# Mutating an antibody Fv against an SRPBCC family protein

An isoleucine on a hydrophobic loop, just ahead of a leucine-rich helix, marks the binding site on this target, an SRPBCC family protein from Gammaproteobacteria. All structures here, and all reported gains, losses and neutral effects, are computational estimates rather than measurements.

Target: MFAAKIERVIDKPIQDVFRLLSDHANYTDYPGVERAELLEEGTNERNGKGALRVIGAGPLEFVERITAFERPFRMDYHIESAKPFHIEHTKGEIKLIQQGSGTKVVWETAGYFTLPILGPLFDRLLQAKIGSAFGGILKGIANK

Starting Fv: VH: EVKLQESGPSLVKPSQTLSLTCSVTGDSISRNFWSWIRQFPGNRLEYMGFVFSVGLLYYNPSLKSRISITRDTSKNQYYLDLNSVTTEDTAVYYCANGNLEYWGQGTTVTVSS VL: DIELTQSPATLSVTPGNSVSISCRASQSVANERGISFLFWYQQKSHESPRLLIKYASILESGIPSRFSGSGSGTDFTLSINSVETEDLAVYFCQQGQYDPPTFGGGTKLEIK

Numbering runs sequentially along each chain, without an antibody numbering scheme. Binder residues carry VH or VL, and unprefixed residues belong to the target. Each variant is compared with the parent sequence, the best design up to that point.

## 1. VH p.Gly55Arg/p.Gly98Ala/p.Asn99Arg and VL p.Tyr55Trp

The VH Gly55 backbone hydrogen-bonds to Lys129, VH Gly98 grazes Ile117 and Leu118, and VH Asn99 rests on Pro116. VL Tyr55 also meets Pro116 and hydrogen-bonds to the Thr114 and Leu115 backbone.

This variant is predicted to bind more loosely than the parent sequence and is dropped. It has no reliable pose, so crowding by the four larger side chains is only a guess.

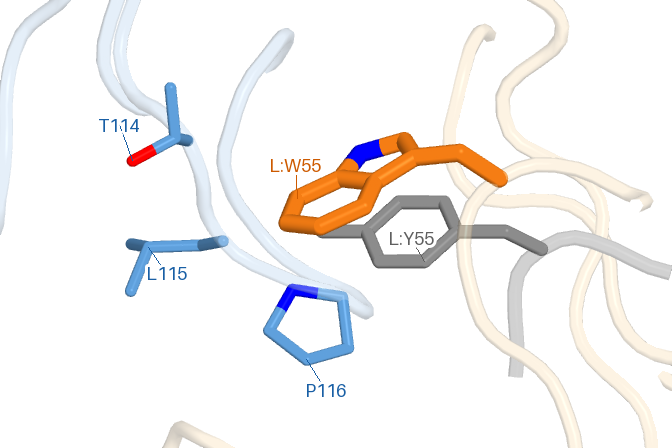
VL p.Tyr55Trp beside Thr114, Leu115 and Pro116, with the old side chain gray, the new one orange and the target blue. Each close-up shows one of several predicted models, with close polar atoms joined by dashes; the discussion ignores those that don't recur across predictions.

## 2. VH p.Phe33Tyr/p.Phe52Leu and VL p.Tyr98Glu/p.Asp99Ser

VH Phe33 contacts Phe85, Leu115 and Leu118, while VH Phe52 spans Pro59, Leu60, Pro84, Phe85 and Phe122. In CDR-L3, VL Tyr98 brushes Arg124 and VL Asp99 lies against Leu121.

Predicted affinity is essentially unchanged, and the parent sequence stays. VH Tyr33 loses Leu118, VH Leu52 keeps only Pro84 and Phe85, and both new VL residues skim Leu118. The pose shifts and the Lys129 hydrogen bond goes, but new packing, including VH Phe50 on Ile117, may compensate.

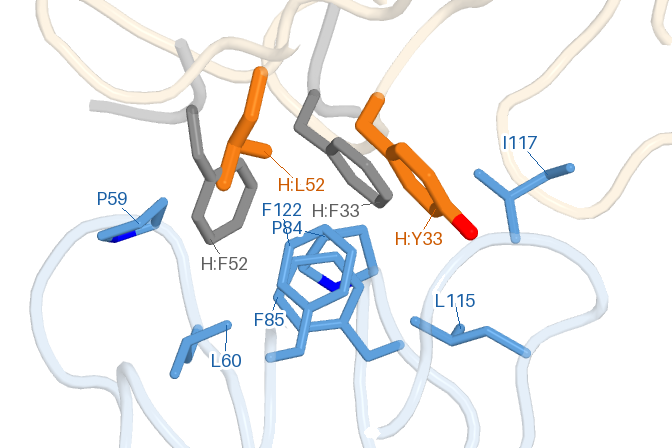
VH p.Phe33Tyr/p.Phe52Leu with Pro59, Pro84, Phe85, Leu115 and Phe122.

## 3. VL p.Arg33Trp/p.Lys54Tyr/p.Tyr55Leu/p.Gly96Phe

VL Arg33 packs against and hydrogen-bonds to Tyr112. VL Lys54 and VL Tyr55 flank Pro116, and VL Gly96 just reaches Ile117 and Pro120.

For binding, the set is predicted to be strongly detrimental, and it is discarded. No dependable pose emerges. Leucine lacks tyrosine's hydrogen-bonding hydroxyl, and a ring replacing glycine may obstruct the target's loop.

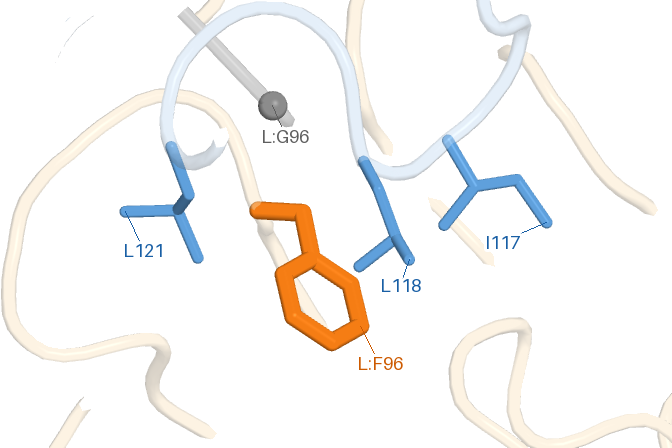
VL p.Gly96Phe near Ile117, Leu118 and Leu121.

## 4. VH p.Ser30Arg/p.Phe33Tyr and VL p.Gln94Val/p.Gly96Met

VH Ser30 grazes Pro59, and VH Phe33 sits on Phe85, Leu115 and Leu118. VL Gln94 packs against Ile117, which VL Gly96 touches lightly.

The variant is expected to bind far more loosely and is set aside, its pose unresolved. VH Tyr33 was tolerated in variant 2, so suspicion falls on the other mutations, including another side chain at VL 96.

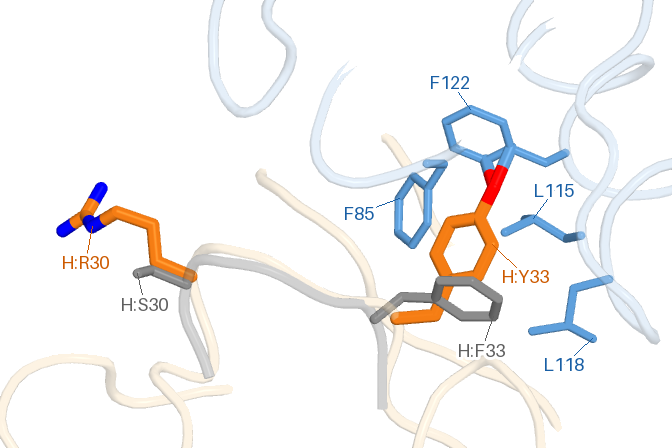
VH p.Ser30Arg/p.Phe33Tyr with Phe85, Leu115, Leu118 and Phe122.

## 5. VH p.Gly55Trp/p.Leu56Glu and VL p.Gly96Trp

In CDR-H2, VH Gly55 and VH Leu56 both engage Lys129. VL Gly96 lies at the edge of Ile117 and Pro120.

Computed affinity falls sharply, and the parent sequence remains. The complex cannot be placed with confidence. Glutamate could in principle pair with Lys129, but two tryptophans replacing glycines may leave no room to dock.

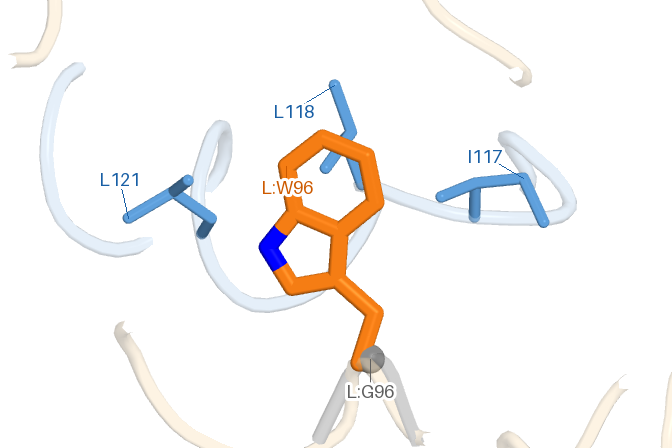
VL p.Gly96Trp overlaid on the parent pose, near Ile117, Leu118 and Leu121.

## 6. VH p.Phe50Met and VL p.Gln97Asn

VH Phe50 covers Leu118, Leu121, Phe122 and Leu125 on the helix. VL Gln97 contacts Pro120 and makes a backbone hydrogen bond with Arg124.

As far as binding goes, the pair is modelled as detrimental and is not kept. The pose is uncertain, but flexible methionine may cover the helix less well than a ring, and asparagine has less reach than glutamine.

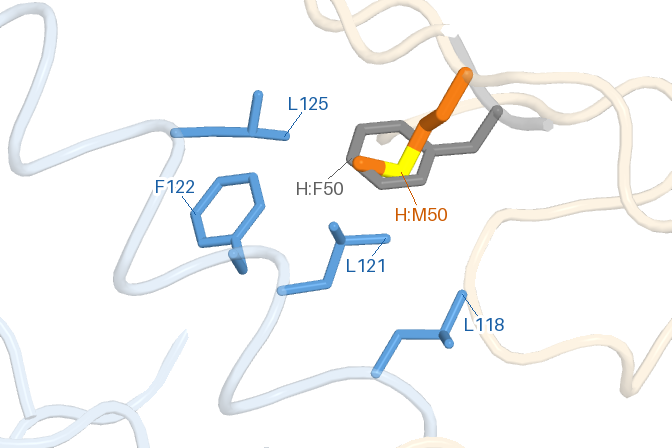
VH p.Phe50Met with Leu118, Leu121, Phe122 and Leu125.

## 7. VH p.Phe33Ile/p.Tyr58Val

VH Phe33, in CDR-H1, touches Phe85, Leu115 and Leu118. VH Tyr58, in CDR-H2, leans on Leu121.

This variant is predicted to bind more tightly and becomes the parent sequence. VH Ile33 now contacts Phe85 and Phe122, and VH Val58 meets Leu125. A compact, branched side chain may fit better between the target's two phenylalanines, though neither mutation is tested alone.

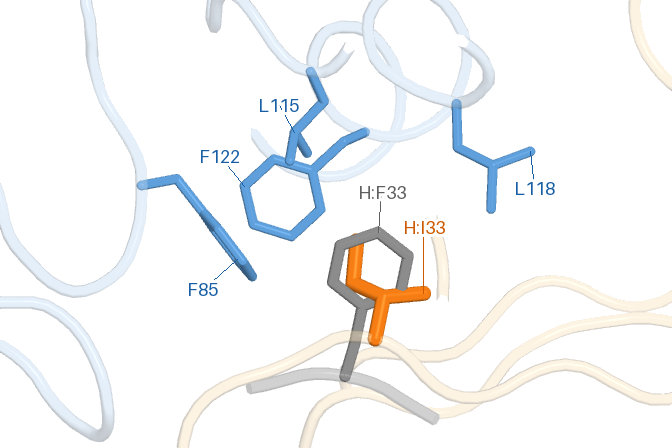
VH p.Phe33Ile among Phe85, Leu115, Leu118 and Phe122.

## 8. VL p.Phe37Trp/p.Gln97Leu

VL Phe37, in CDR-L1, rests on Pro120. VL Gln97 now only brushes Pro120 and Arg124.

Modelled affinity is reduced, so the pair is not adopted. VL Trp37 spreads over Tyr112, Thr114, Pro116 and Pro120 and hydrogen-bonds to the Leu115 backbone, while VL Leu97 packs against Pro120. VH Leu56 trades Leu125 for Phe122, VH Phe50 loses Leu121 and VH Phe52 loses Pro84. The gains in VL may come at the expense of VH packing.

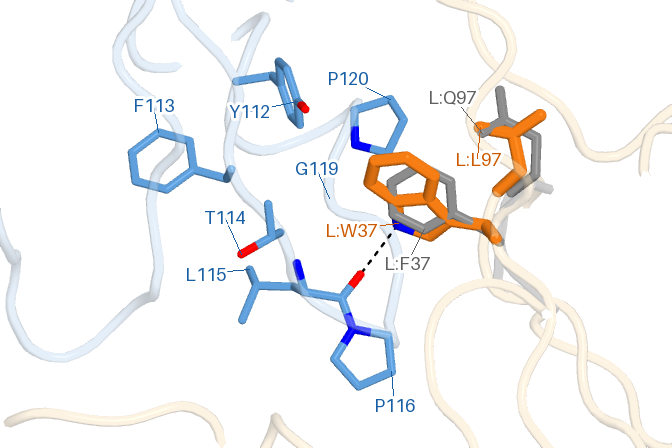
VL p.Phe37Trp/p.Gln97Leu with Tyr112, Leu115, Pro116 and Pro120, the parent overlaid on the new pose.

## 9. VH p.Asn99Ser and VL p.Phe37Trp/p.Gln97Leu/p.Pro101Leu

VH Asn99 contacts Pro116, and VL Pro101 contacts Leu118 and Leu121. VL Phe37 sits on Pro120, with VL Gln97 grazing Pro120 and Arg124.

For binding, this set is predicted to be beneficial, and it becomes the parent sequence. VL Trp37 now covers Ile117, Gly119 and Pro120, VL Leu97 holds Pro120 and makes a backbone hydrogen bond with Arg124, and VH Ile33 gains Leu118. VH Ser99 and VL Leu101 keep their predecessors' contacts, yet they alone separate this variant from variant 8. One or both may let the tryptophan settle without disturbing VH.

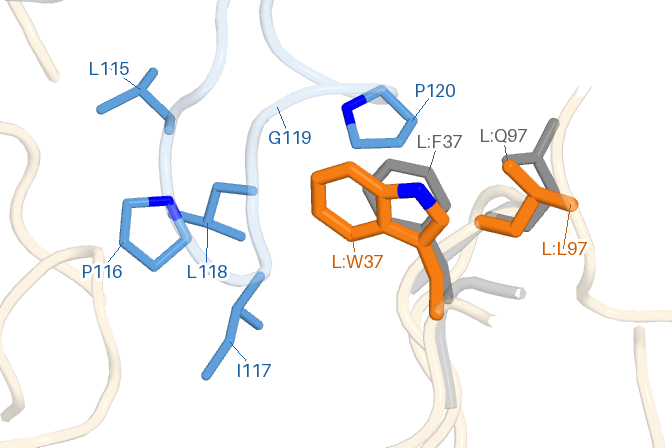
VL p.Phe37Trp/p.Gln97Leu with Ile117, Gly119 and Pro120.

## 10. VH p.Val54Lys and VL p.Ile58Thr/p.Glu60Leu

VH Val54, in CDR-H2, and VL Ile58 and VL Glu60, in CDR-L2, make no lasting target contact.

Binding is expected to be on par with the parent sequence, which is retained. The replacements also stay clear of the target, probably explaining why their altered charge and polarity matter little.

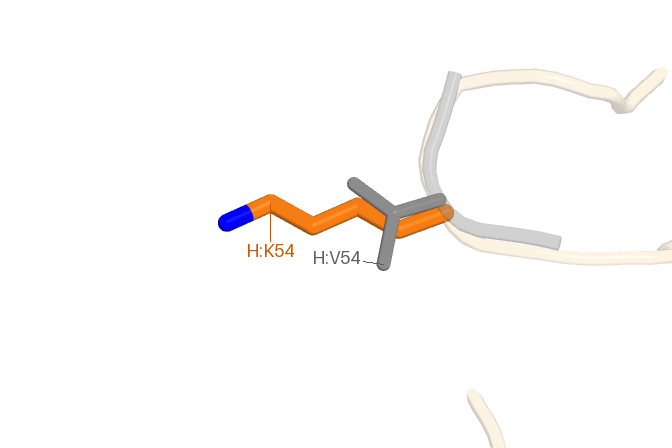
VH p.Val54Lys, with no target residue near enough to draw.

## 11. VH p.Leu57Ile/p.Val58Tyr and VL p.Ala30Ile

VH Leu57 skims Leu125, VH Val58 packs against it, and VL Ala30 has no stable target contact.

Predicted affinity improves, making this the parent sequence. The restored VH Tyr58 returns to Leu121, VH Ile57 still skims Leu125, VL Ile30 stays off the target, and VL Leu101 loses Leu118. These contacts do not clearly explain the gain, but they suggest that VH Val58 was dispensable in variant 7.

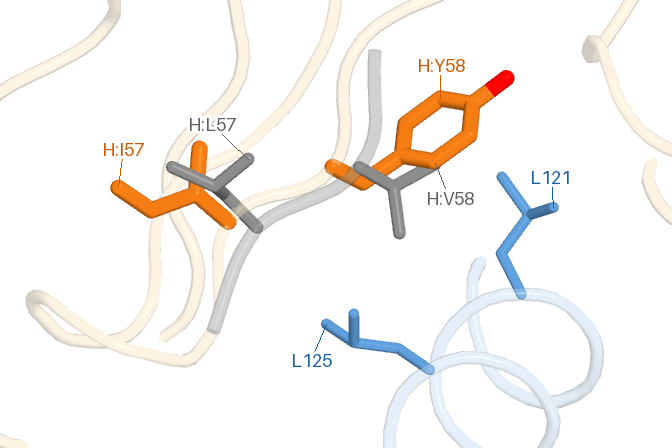
VH p.Leu57Ile/p.Val58Tyr beside Leu121 and Leu125.

## 12. VH p.Ile33Gln/p.Ile57Thr/p.Ser99His and VL p.Leu97Phe

VH Ile33 contacts Phe85, Leu118 and Phe122, VH Ile57 grazes Leu125, and VH Ser99 meets Pro116. VL Leu97 engages Pro120 and Arg124.

As far as binding goes, the set is computed to be highly detrimental and is dropped. No trustworthy pose results. Burying a polar amide among hydrophobic residues is one plausible cost, and crowding Pro116 with histidine is another.

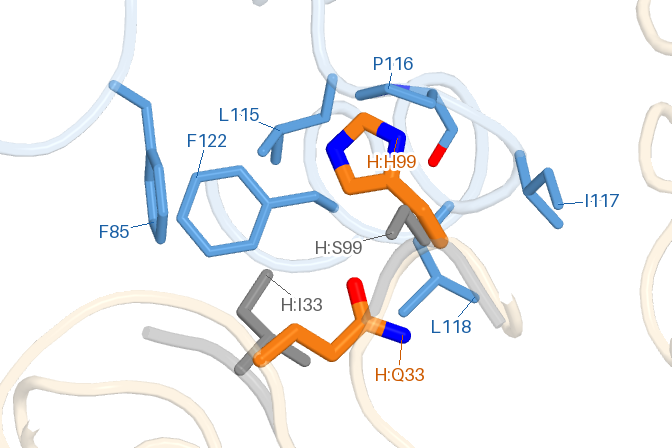
VH p.Ile33Gln/p.Ser99His overlaid on the parent pose, with Phe85, Pro116, Leu118 and Phe122.

## 13. VH p.Ser99Arg and VL p.Glu32Ser/p.Phe39Tyr/p.Gly96Gln

VH Ser99 lies against Pro116, VL Glu32 against Met1 and VL Phe39 against Ile117. VL Gly96 lightly touches Ile117 and Pro120.

The variant is expected to bind far more loosely, and the parent sequence stands. Its pose is unreliable. Every enlargement of VL 96 or VH 99 has accompanied a predicted loss, suggesting tight space around the loop, although other mutations were always present.

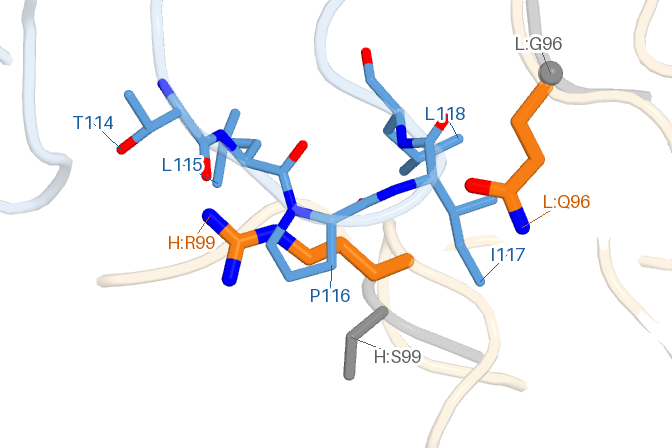
VH p.Ser99Arg and VL p.Gly96Gln overlaid on the parent pose, with Pro116, Ile117 and Leu118.

## 14. VH p.Ser30Ala/p.Arg31Lys

In CDR-H1, VH Ser30 now has no steady target contact, and VH Arg31 brushes Pro84 and Phe85.

Computed affinity is about the same, so the parent sequence is kept. VH Ala30 stays clear and VH Lys31 makes the same glancing contacts, as might be expected of conservative changes at the rim.

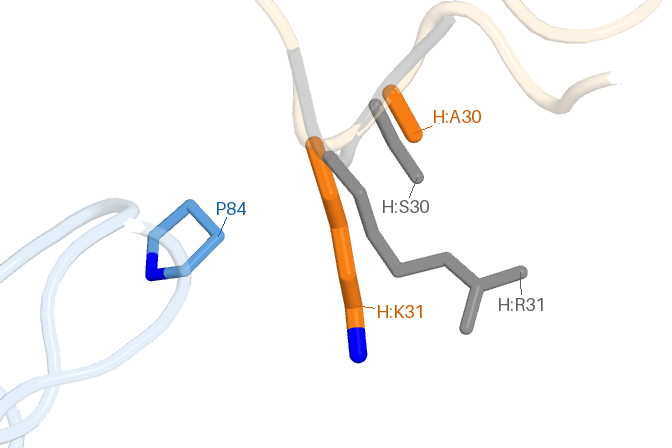
VH p.Ser30Ala/p.Arg31Lys near Pro84.

## The best design and what the target wants

Variant 11 is the best overall, with a confidently modelled interface and far better predicted binding than the start. It carries VH p.Phe33Ile/p.Leu57Ile/p.Asn99Ser and VL p.Ala30Ile/p.Phe37Trp/p.Gln97Leu/p.Pro101Leu.

Final Fv: VH: EVKLQESGPSLVKPSQTLSLTCSVTGDSISRNIWSWIRQFPGNRLEYMGFVFSVGLIYYNPSLKSRISITRDTSKNQYYLDLNSVTTEDTAVYYCANGSLEYWGQGTTVTVSS VL: DIELTQSPATLSVTPGNSVSISCRASQSVINERGISWLFWYQQKSHESPRLLIKYASILESGIPSRFSGSGSGTDFTLSINSVETEDLAVYFCQQGLYDPLTFGGGTKLEIK

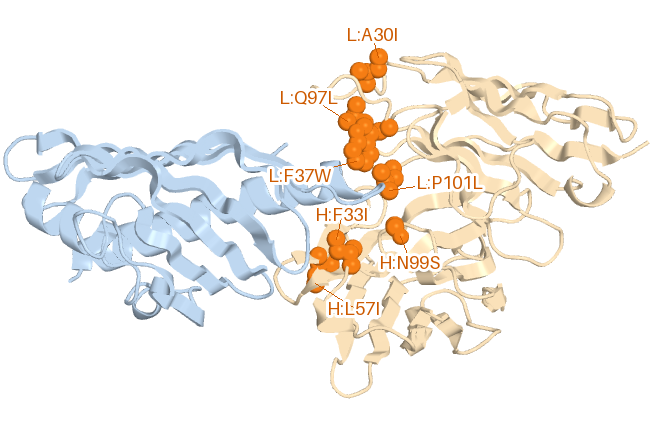
The final complex, with the target pale blue, the binder pale orange and side chains that differ from the start as orange spheres.

The predictions favor a largely hydrophobic surface. VH Phe50 and VH Tyr58 lay rings on the helix, VH Phe52 spans Pro59 to Phe85 and Phe122, and branched VH Ile33 fits against Phe85, Leu118 and Phe122. VH Leu100, VL Trp37 and VL Phe39 surround Ile117, while VL Leu97 covers Pro120. The VL Trp37 and VL Leu97 pair is favored only in the company of VH Ser99 and VL Leu101. Backbone hydrogen bonds from VH Gly55 to Lys129 and VL Leu97 to Arg124 complete the interface.

The predictions also favor keeping glycine at VL 96 and VH 55 and a small residue at VH 99. Bulk at those positions, or a polar amide at VH 33, appears only in losing variants, though always alongside other mutations.